A binder at this site on the PadR family transcriptional regulator from Nitrospirillum amazonense faces mixed chemistry: a helical surface of small, aromatic and charged residues lies beside strands and a loop rich in arginine. The binder is an antibody Fv, and numbering is sequential along each chain shown. All structures and binding outcomes here come from computation rather than experiment.

Target sequence: MVRDTIGSFEKLVLSAVHRLAGQGYAVSIVDEIEKRTAQAPNPGAVYATLDRLQKKGFISSRLGEPTAERGGRRKRFYAIEAPGIRAMAAAQEIDRKLWDLAEVTI

Starting Fv: VH: QVQLQESGPGLVEPSGTLSLTCAVSGGSIDFVFYWTWVRQTPGTGLEWIGEILDEDDTDYNPSLKSRVTISVDKSKNQFSLKLSSVIAADTAAYYCARKDPDPRSFEYWGQGTLVTVSS VL: DIQMTQSPSSLSASVGDRVSITCRASQNIWYDLNWYQQKPGKAPKLLINAASSLASGVPSRVSGSGSGTDFTLTISSLQSEDFATYYCQQGGKSPWTFGQGTKVEIK

Predicted complex (target, then binder):
């Protein structure tokens, strides 16, 4: 269904969650996107996208144990789910087909 | 401090549309927090109706989804609830609230408004 | 949907008593459990988020504990302003759901 596709920013967030292998939380996900794209995303947009991806069943989350860091605040960790893996794979295949004949050389 | 205030008719006829507005003051509707409607009856207790982040991002309780619309008017700093095809079971106190994105809790609430479905 | 079940439905207590209210989730919600106090004619007031973190202005006699599926709200020495109805609410998965409430009454 059309509602099972993911947008460009959703792809960035979902791939960062996947790369962080279940240890991603909001700040580290923002950092991962920045490292890979050289552009710092808006943290609020990352939060909203994480919530949307969870509503779609593409990721899950849990509040973790308090850390040894000062404050003892709980972090919310995100993990990719099987539907999320499928959505990301489908998006990668579409991108591959779109760029197959249009290589760009700088 | 953010303050929320519900307004709208307290009496709605069966099969009509319940329509409420929540005025937000002491802060702006900004796409960070989820602007939420919750209702309460002695029989069903507290029930989350739905929430809106922005015009393109809404989430509704599956039990009500076919009858509910939540919308935002940023120019008036207000958000609204419409519940269509109302029945006696929709008689409740209706609250607007602001949900934090994490933890997902409701720190700010309006005072509540009673809406009665009766002919 | 995640169902939240509170126990007891009501209790009678005196000023100075220690009271405990339990909340059970139908599935694992880790620490995504919030507690509210509600007095007649008023909106709910957030007491605790994330199972154990007190909201601003909440007295230290109020505490929360638990994780997973079983959670407890404790008031260590009940005061006159604590006679109210208490609700738990899960923040793990939409739709956000509440327990049926526990009424704490004067004995």
């Amino acid at each position: 269904m059309v509602r099972d596709t993911i947008g460009s920013f959703e792809k960035l967030v979902l791939s960062a969650v996947h790369r962080l292998a279940g240890q991603g939380y909001a700040v580290s996900i923002v950092d991962e996107i920045e490292k890979r794209t050289a552009q710092a995303p808006n943290p609020g947009a990352v939060y909203a996208t994480l919530d949307r991806l969870q509503k779609k069943g593409f990721i899950s989350s849990r509040l973790g144990e308090p850390t040894a860091e000062r404050g003892g605040r709980r972090k919310r960790f995100y993990a990719i789910e099987a539907p999320g893996i499928r959505a990301m794979a489908a998006a990668q295949e579409i991108d591959r087909k779109l760029w197959d004949l249009a290589e760009v050389t700088i | 401090q953010v303050q929320l205030q519900e307004s709208g008719p307290g009496l709605v006829e069966p099969s009509g549309t319940l329509s409420l507005t929540c005025a937000v003051s002491g802060g702006s509707i900004d796409f960070v927090f989820y602007w939420t409607w919750v209702r309460q009856t002695p029989g069903t207790g507290l029930e989350w109706i739905g929430e809106i982040l922005d015009e393109d991002d809404t989430d509704y309780n599956p039990s009500l989804k076919s009858r509910v619309t939540i919308s935002v008017d940023k120019s008036k700093n207000q958000f609204s609830l419409k519940l269509s095809s109302v029945i006696a079971a929709d008689t409740a106190a209706y609250y607007c609230a602001r949900k934090d994105p994490d933890p997902r809790s409701f720190e700010y609430w309006g005072q509540g408004t009673l809406v009665t479905v009766s002919s | 949907d995640i169902q939240m079940t509170q126990s007891p439905s009501s209790l009678s207590a005196s000023v100075g008593d220690r009271v405990s209210i339990t909340c059970r989730a139908s599935q694992n919600i880790w620490y995504d459990l919030n507690w509210y106090q509600q007095k007649p004619g008023k909106a709910p007031k957030l007491l605790i988020n994330a199972a154990s973190s007190l909201a601003s202005g909440v007295p230290s006699r109020v505490s929360g504990s638990g994780s997973g599926t079983d959670f407890t709200l404790t008031i260590s020495s009940l005061q006159s302003e604590d006679f109210a109805t208490y609700y738990c609410q899960q923040g793990g998965k939409s739709p956000w759901t509440f327990g049926q409430g526990t009424k704490v009454e004067i004995k």

In the starting model, heavy-chain Tyr34 and Arg104 engage target Asp51, while heavy-chain Asp102 and light-chain Asp32 form salt bridges with target Arg76. Light-chain Trp30 and Tyr31 cover the target from Arg62 to Glu65. Each round makes replacements in the incumbent, the best design so far.

In round 1, with heavy-chain p.Asp57Thr + p.Pro103Thr and light-chain p.Lys93Gln, the binder is expected to bind more tightly. In CDR-H2, position 57 trades salt bridges with target Arg52 and Lys55 for packing against Ala48. Heavy-chain Thr103 only grazes target Leu63, and light-chain Gln93 makes no lasting contact. The pose shifts, bringing heavy-chain Pro101 onto target Tyr47. No single replacement can be credited, and all three are carried forward.

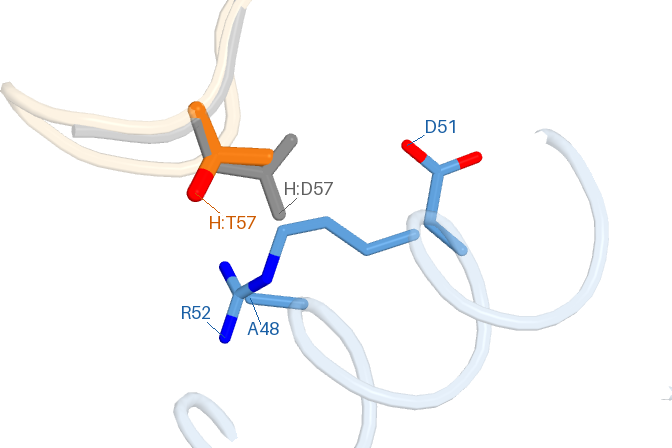
Heavy-chain p.Asp57Thr is shown with the old binder laid onto the new pose, the old side chain gray, the new one orange, and target Ala48, Asp51 and Arg52 blue. The close-ups each come from a single predicted structure, whose polar contacts are dashed; a bond that most other predictions lack is treated as absent in the text.

In round 2, the modelled interaction made by the heavy-chain p.Tyr34Asp + p.Arg104Asn variant loses much strength against the incumbent. Arg104 in CDR-H3 hydrogen-bonds to target Gln54 and lies against Arg76, whereas the shorter asparagine merely brushes Arg76. In CDR-H1, Asp34 gives up the tyrosine's slight contact with target Tyr47 and Asp51. Lost reach at either position may be responsible.

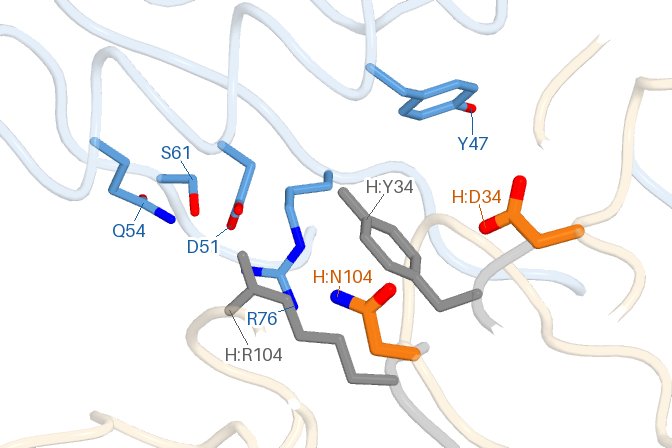
Heavy-chain p.Tyr34Asp + p.Arg104Asn is shown with target Tyr47, Asp51, Gln54 and Arg76.

In round 3, heavy-chain p.Thr58His with light-chain p.Asp32Ser + p.Ser52Glu is predicted to be highly detrimental to binding. In CDR-L1, the salt bridge from position 32 to target Arg76 becomes a hydrogen bond from an uncharged serine. Light-chain Glu52 gains a salt bridge to target Arg74, and heavy-chain His58 stays out of contact. A new charge pair elsewhere apparently does not rescue the combination.

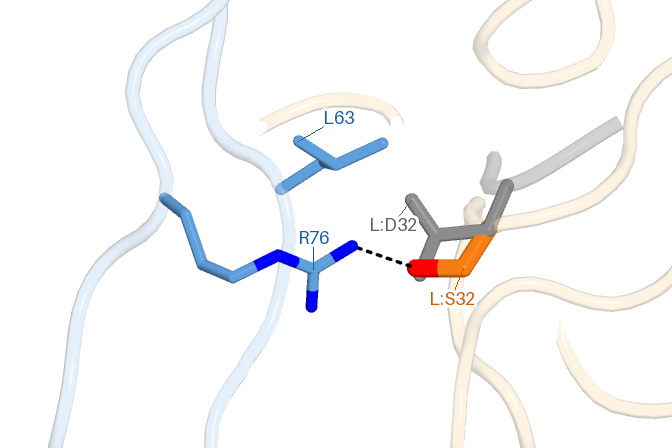
Light-chain p.Asp32Ser is shown with target Leu63 and Arg76.

Round 4 evaluates heavy-chain p.Leu53Phe, which helps predicted binding. The CDR-H2 leucine rests on target Ala48, while phenylalanine extends over Gly44, Tyr47 and Ala48. Glycine and alanine leave the helix surface open, which probably suits a broad, flat ring. Heavy-chain Asp102 also gains a salt bridge to target Arg73. The replacement joins the incumbent.

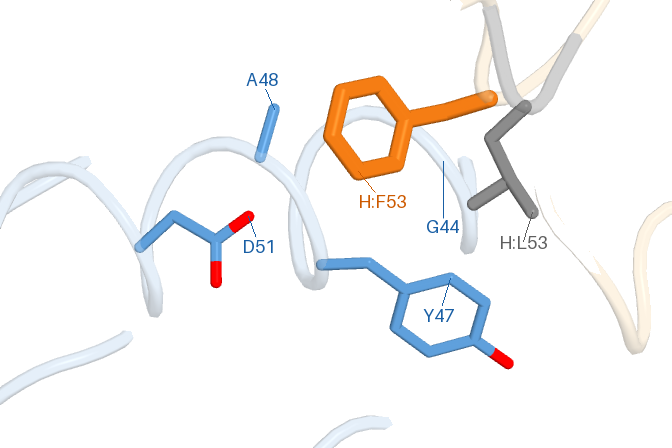
Heavy-chain p.Leu53Phe is shown with target Gly44, Tyr47 and Ala48, the old binder laid onto the new pose.

For round 5, heavy-chain p.Phe53Leu + p.Arg104Lys, the computed call is weakened binding relative to the incumbent. The leucine reaches only target Gly44. The lysine preserves the arginine's salt bridge to target Asp51 but not its hydrogen bond to Gln54. Charge alone may not substitute for the branched guanidinium group, although removal of the ring could also explain the decline.

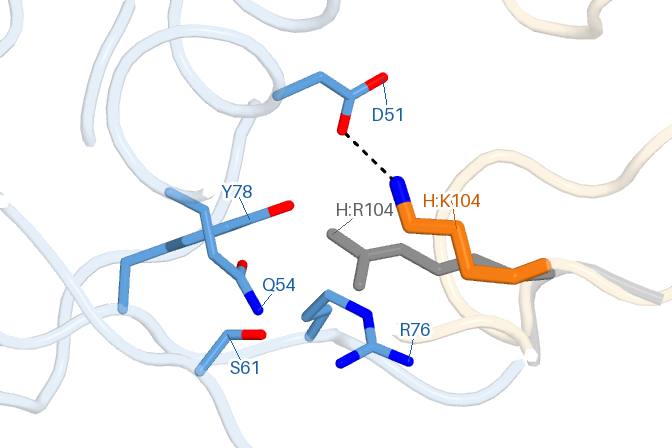
Heavy-chain p.Arg104Lys is shown with target Asp51, Gln54 and Arg76.

With the incumbent as the baseline in round 6, light-chain p.Trp30Phe + p.Asp32Ser sharply lowers predicted affinity. The smaller ring at position 30 leaves target Arg62 and just skims Ser61. Serine again offers target Arg76 a hydrogen bond in place of a salt bridge. CDR-L1 thus gives up packing and charge pairing together, and their costs cannot be separated.

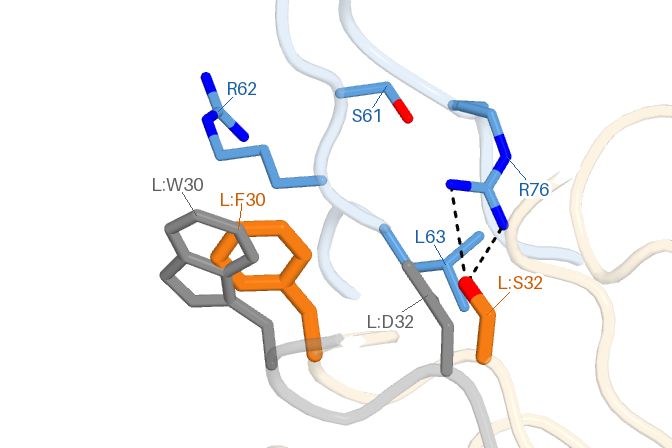
Light-chain p.Trp30Phe + p.Asp32Ser is shown with target Ser61, Arg62 and Arg76.

In round 7, with light-chain p.Asp32Glu + p.Ser94Gly, the binder is expected to bind far less tightly. Glutamate retains the salt bridge to target Arg76, and position 94 in CDR-L3 stays in marginal contact with target Lys55. Heavy-chain Asp102 loses its bridge to target Arg73, but contacts at the replaced positions do not explain so large a fall.

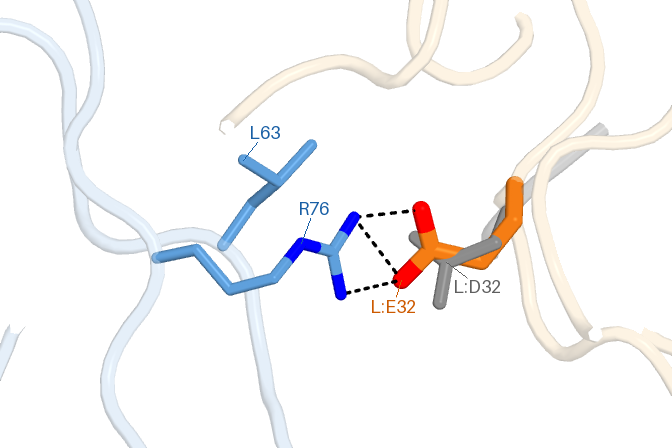
Light-chain p.Asp32Glu is shown with target Leu63 and Arg76.

In round 8, the modelled interaction made by the variant with heavy-chain p.Thr103Ile and light-chain p.Gln93Glu loses strength against the incumbent. Isoleucine, like threonine, only grazes target Leu63 and Arg76. Light-chain Gln93 by now lies against target Lys55, and glutamate loses that contact despite its complementary charge. An acid placed near a lysine does not necessarily pair with it.

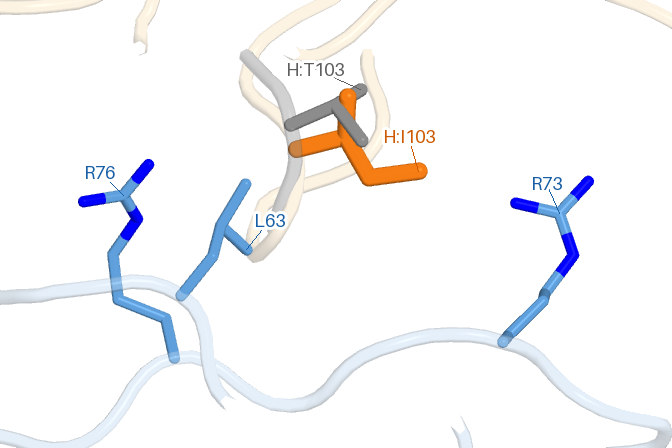
Heavy-chain p.Thr103Ile is shown with target Leu63, Arg73 and Arg76.

In round 9, heavy-chain p.Phe31Ser + p.Phe53Leu with light-chain p.Gly91Ser is predicted to be roughly neutral for binding. Both heavy-chain replacements withdraw from target Tyr47, while light-chain position 91 still brushes target Arg76. Heavy-chain Val32 and Pro101 now pack against that tyrosine, and heavy-chain Asp102 hydrogen-bonds to it, which may offset the lost rings. The incumbent stays.

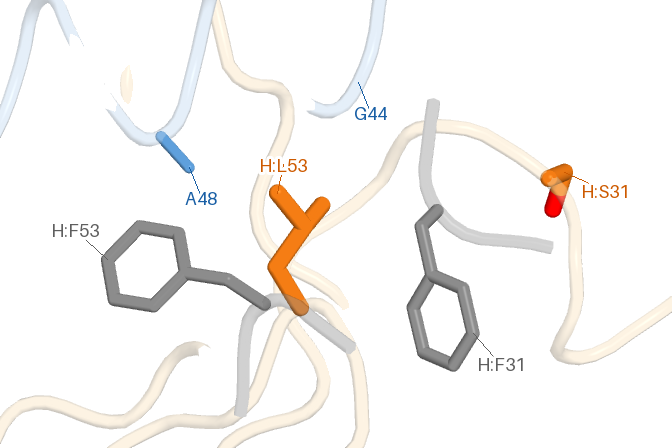
Heavy-chain p.Phe31Ser + p.Phe53Leu is shown with target Gly44 and Ala48, the old binder laid onto the new pose.

Round 10 evaluates heavy-chain p.Asp102Glu + p.Arg104His with light-chain p.Pro95Arg, which greatly hurts predicted binding. Heavy-chain Asp102 bridges to target Arg70 and Arg73 and nestles against Arg74, Lys75 and Arg76. Glutamate keeps only backbone-mediated hydrogen bonding with Arg76, suggesting that length matters as well as charge. Histidine loses the bonds to target Asp51 and Gln54, and light-chain Arg95 finds no stable partner.

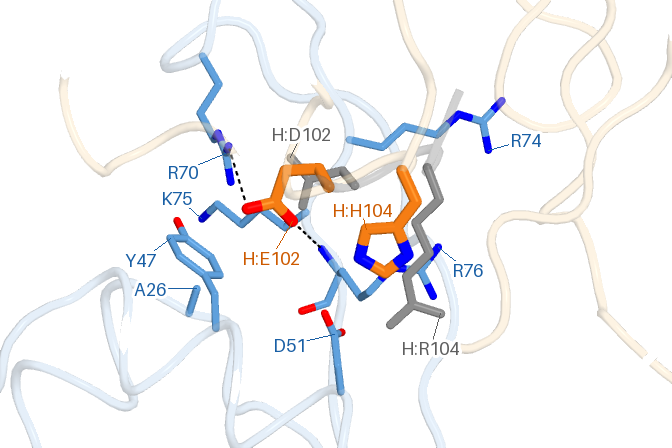
Heavy-chain p.Asp102Glu + p.Arg104His is shown with target Asp51, Arg70, Arg74, Lys75 and Arg76.

For round 11, light-chain p.Trp96Met, the computed call is much weaker binding than the incumbent's. The CDR-L3 tryptophan sits against target Asp51, whereas methionine makes no persistent contact. Heavy-chain Phe53 also parts from target Tyr47. This lone replacement accounts for the loss, and the rigid indole plausibly supports the neighbouring loops besides touching the helix.

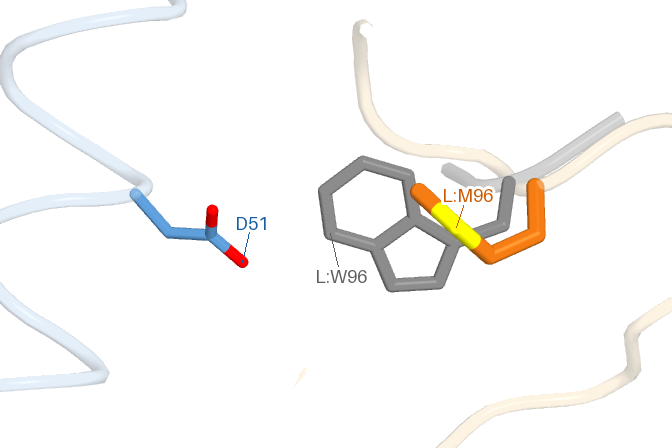
Light-chain p.Trp96Met is shown with target Asp51.

Against the incumbent in round 12, light-chain p.Asp32Glu lowers predicted affinity. The salt bridge to target Arg76 survives, but a light-chain backbone hydrogen bond from Gly92 to target Gln54 gives way to one from light-chain Ser94 to target Lys55. The extra methylene probably disturbs the local fit. The loss is smaller than in round 7, implying that light-chain p.Ser94Gly adds a penalty there.

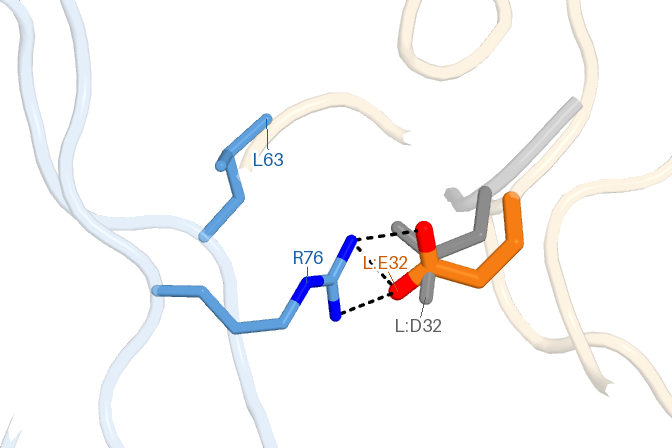
Light-chain p.Asp32Glu is shown beside target Leu63 and Arg76.

In round 13, with heavy-chain p.Thr57Tyr + p.Asp102Ile, the binder is expected to bind less tightly. Isoleucine keeps a backbone hydrogen bond to target Arg76 but cannot form the aspartate's salt bridges with Arg70 and Arg73. As the pose shifts, heavy-chain position 57 moves from target Gly44 and Ala45 to Ala48, Asp51 and Arg52. The new packing seems not to compensate for the missing acid.

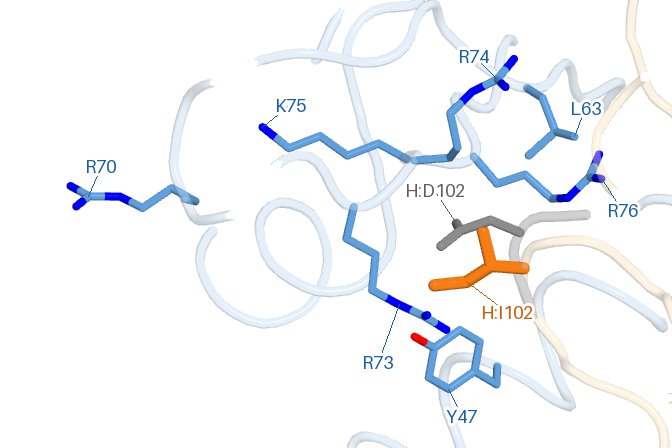
Heavy-chain p.Asp102Ile is shown with target Arg70, Arg73, Arg74, Lys75 and Arg76.

In round 14, the modelled interaction made by the variant with heavy-chain p.Thr103Leu + p.Arg104Phe and light-chain p.Gln93Lys loses strength against the incumbent. In a shifted pose, leucine gains packing against target Arg73, while light-chain position 93 leaves target Lys55. Phenylalanine still rests on target Arg76 and removes a like-charge pairing, but it forfeits the arginine's bonds to target Asp51 and Gln54. Those bonds may be worth more than the repulsion costs.

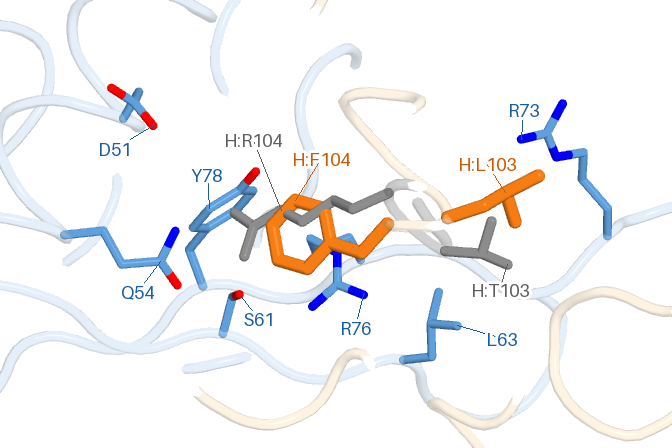
Heavy-chain p.Thr103Leu + p.Arg104Phe is shown with target Asp51, Gln54, Arg73 and Arg76.

In round 15, heavy-chain p.Glu55Asp with light-chain p.Asn49Gln is predicted to be beneficial for binding. Neither acid at position 55 in CDR-H2 holds a target contact, and Gln49 in the light-chain framework only skims target Arg74, so the effect is probably indirect. Heavy-chain Pro101 and Asp102 gain contacts with target Tyr47, and heavy-chain Thr103 settles onto target Leu63. Heavy-chain Glu51 also no longer lies close to the like charge of target Asp51. Both replacements are carried forward, their separate shares unknown.

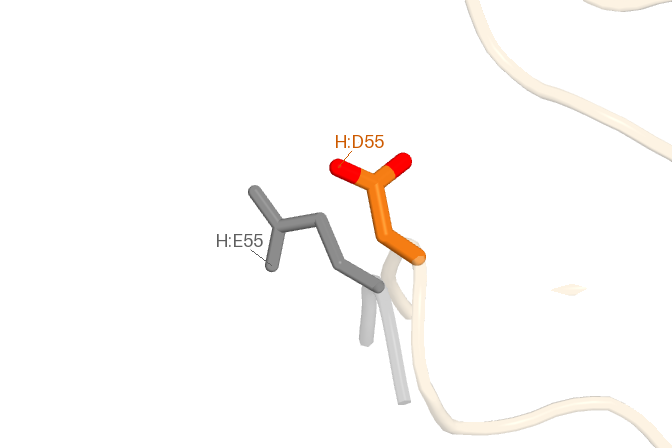
Heavy-chain p.Glu55Asp is shown, with no target residue near enough to be drawn.

Round 16 evaluates heavy-chain p.Asp100Pro + p.Thr103Ile, which severely hurts predicted binding. Proline removes the salt bridge from position 100 to target Arg73, and heavy-chain Asp102 loses its bridge to the same arginine. Isoleucine preserves the threonine's packing against target Leu63 and Arg74. Lost charge or a constrained CDR-H3 backbone is a plausible cause, although isoleucine, also present in round 8, may contribute.

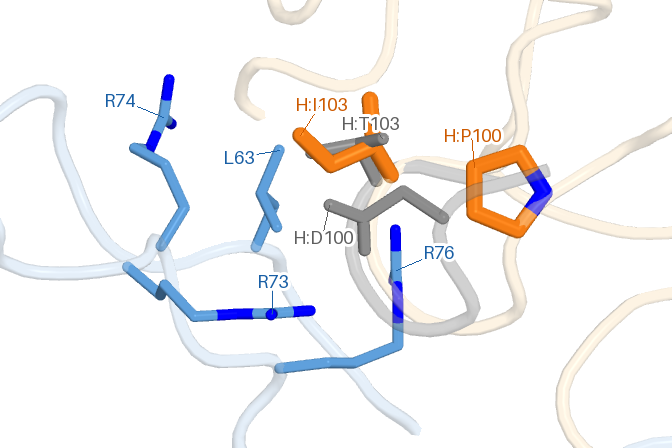
Heavy-chain p.Asp100Pro + p.Thr103Ile is shown with target Leu63, Arg73, Arg74 and Arg76.

The best design overall is that of round 15, carrying heavy-chain p.Leu53Phe + p.Glu55Asp + p.Asp57Thr + p.Pro103Thr and light-chain p.Asn49Gln + p.Lys93Gln. It is predicted to bind far better than the starting Fv, and its interface is modelled with confidence.

Final Fv: VH: QVQLQESGPGLVEPSGTLSLTCAVSGGSIDFVFYWTWVRQTPGTGLEWIGEIFDDDTTDYNPSLKSRVTISVDKSKNQFSLKLSSVIAADTAAYYCARKDPDTRSFEYWGQGTLVTVSS VL: DIQMTQSPSSLSASVGDRVSITCRASQNIWYDLNWYQQKPGKAPKLLIQAASSLASGVPSRVSGSGSGTDFTLTISSLQSEDFATYYCQQGGQSPWTFGQGTKVEIK

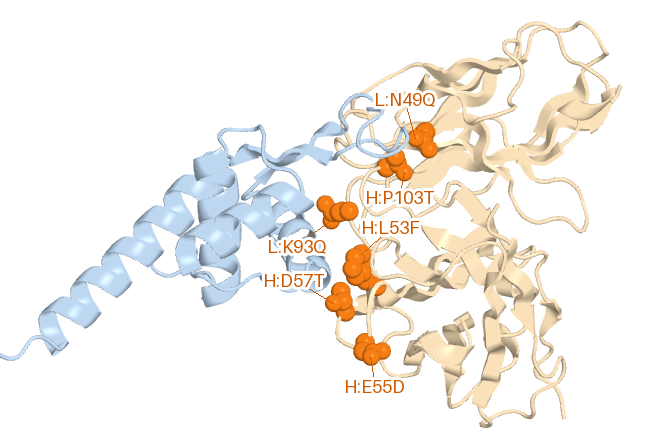
The whole final complex is shown with the target pale blue, the binder pale orange, and side chains that differ from the start as orange spheres.

For this target, the predictions favor short acids facing its arginines: heavy-chain Asp100 at target Arg73, heavy-chain Asp102 at target Arg70 and Arg73, and light-chain Asp32 at target Arg76. They also favor arginine at heavy-chain 104, spanning target Asp51 and Gln54, although the evidence for these heavy-chain positions comes from combined replacements. Against the target helix, single replacements support aromatic rings, with heavy-chain Phe53 over target Gly44 and Tyr47 and tryptophan retained at light-chain 96. Uncharged polar residues complete the surface, with heavy-chain Thr57 at target Gly44, heavy-chain Thr103 at target Leu63 and light-chain Gln93 at target Lys55.

The predictions disfavor designs that neutralize or lengthen those aspartates, replace the CDR-H3 arginine, shrink the light-chain tryptophans at 30 and 96, or put glycine at light-chain 94. Matching charge appears insufficient here unless side-chain length and shape also fit.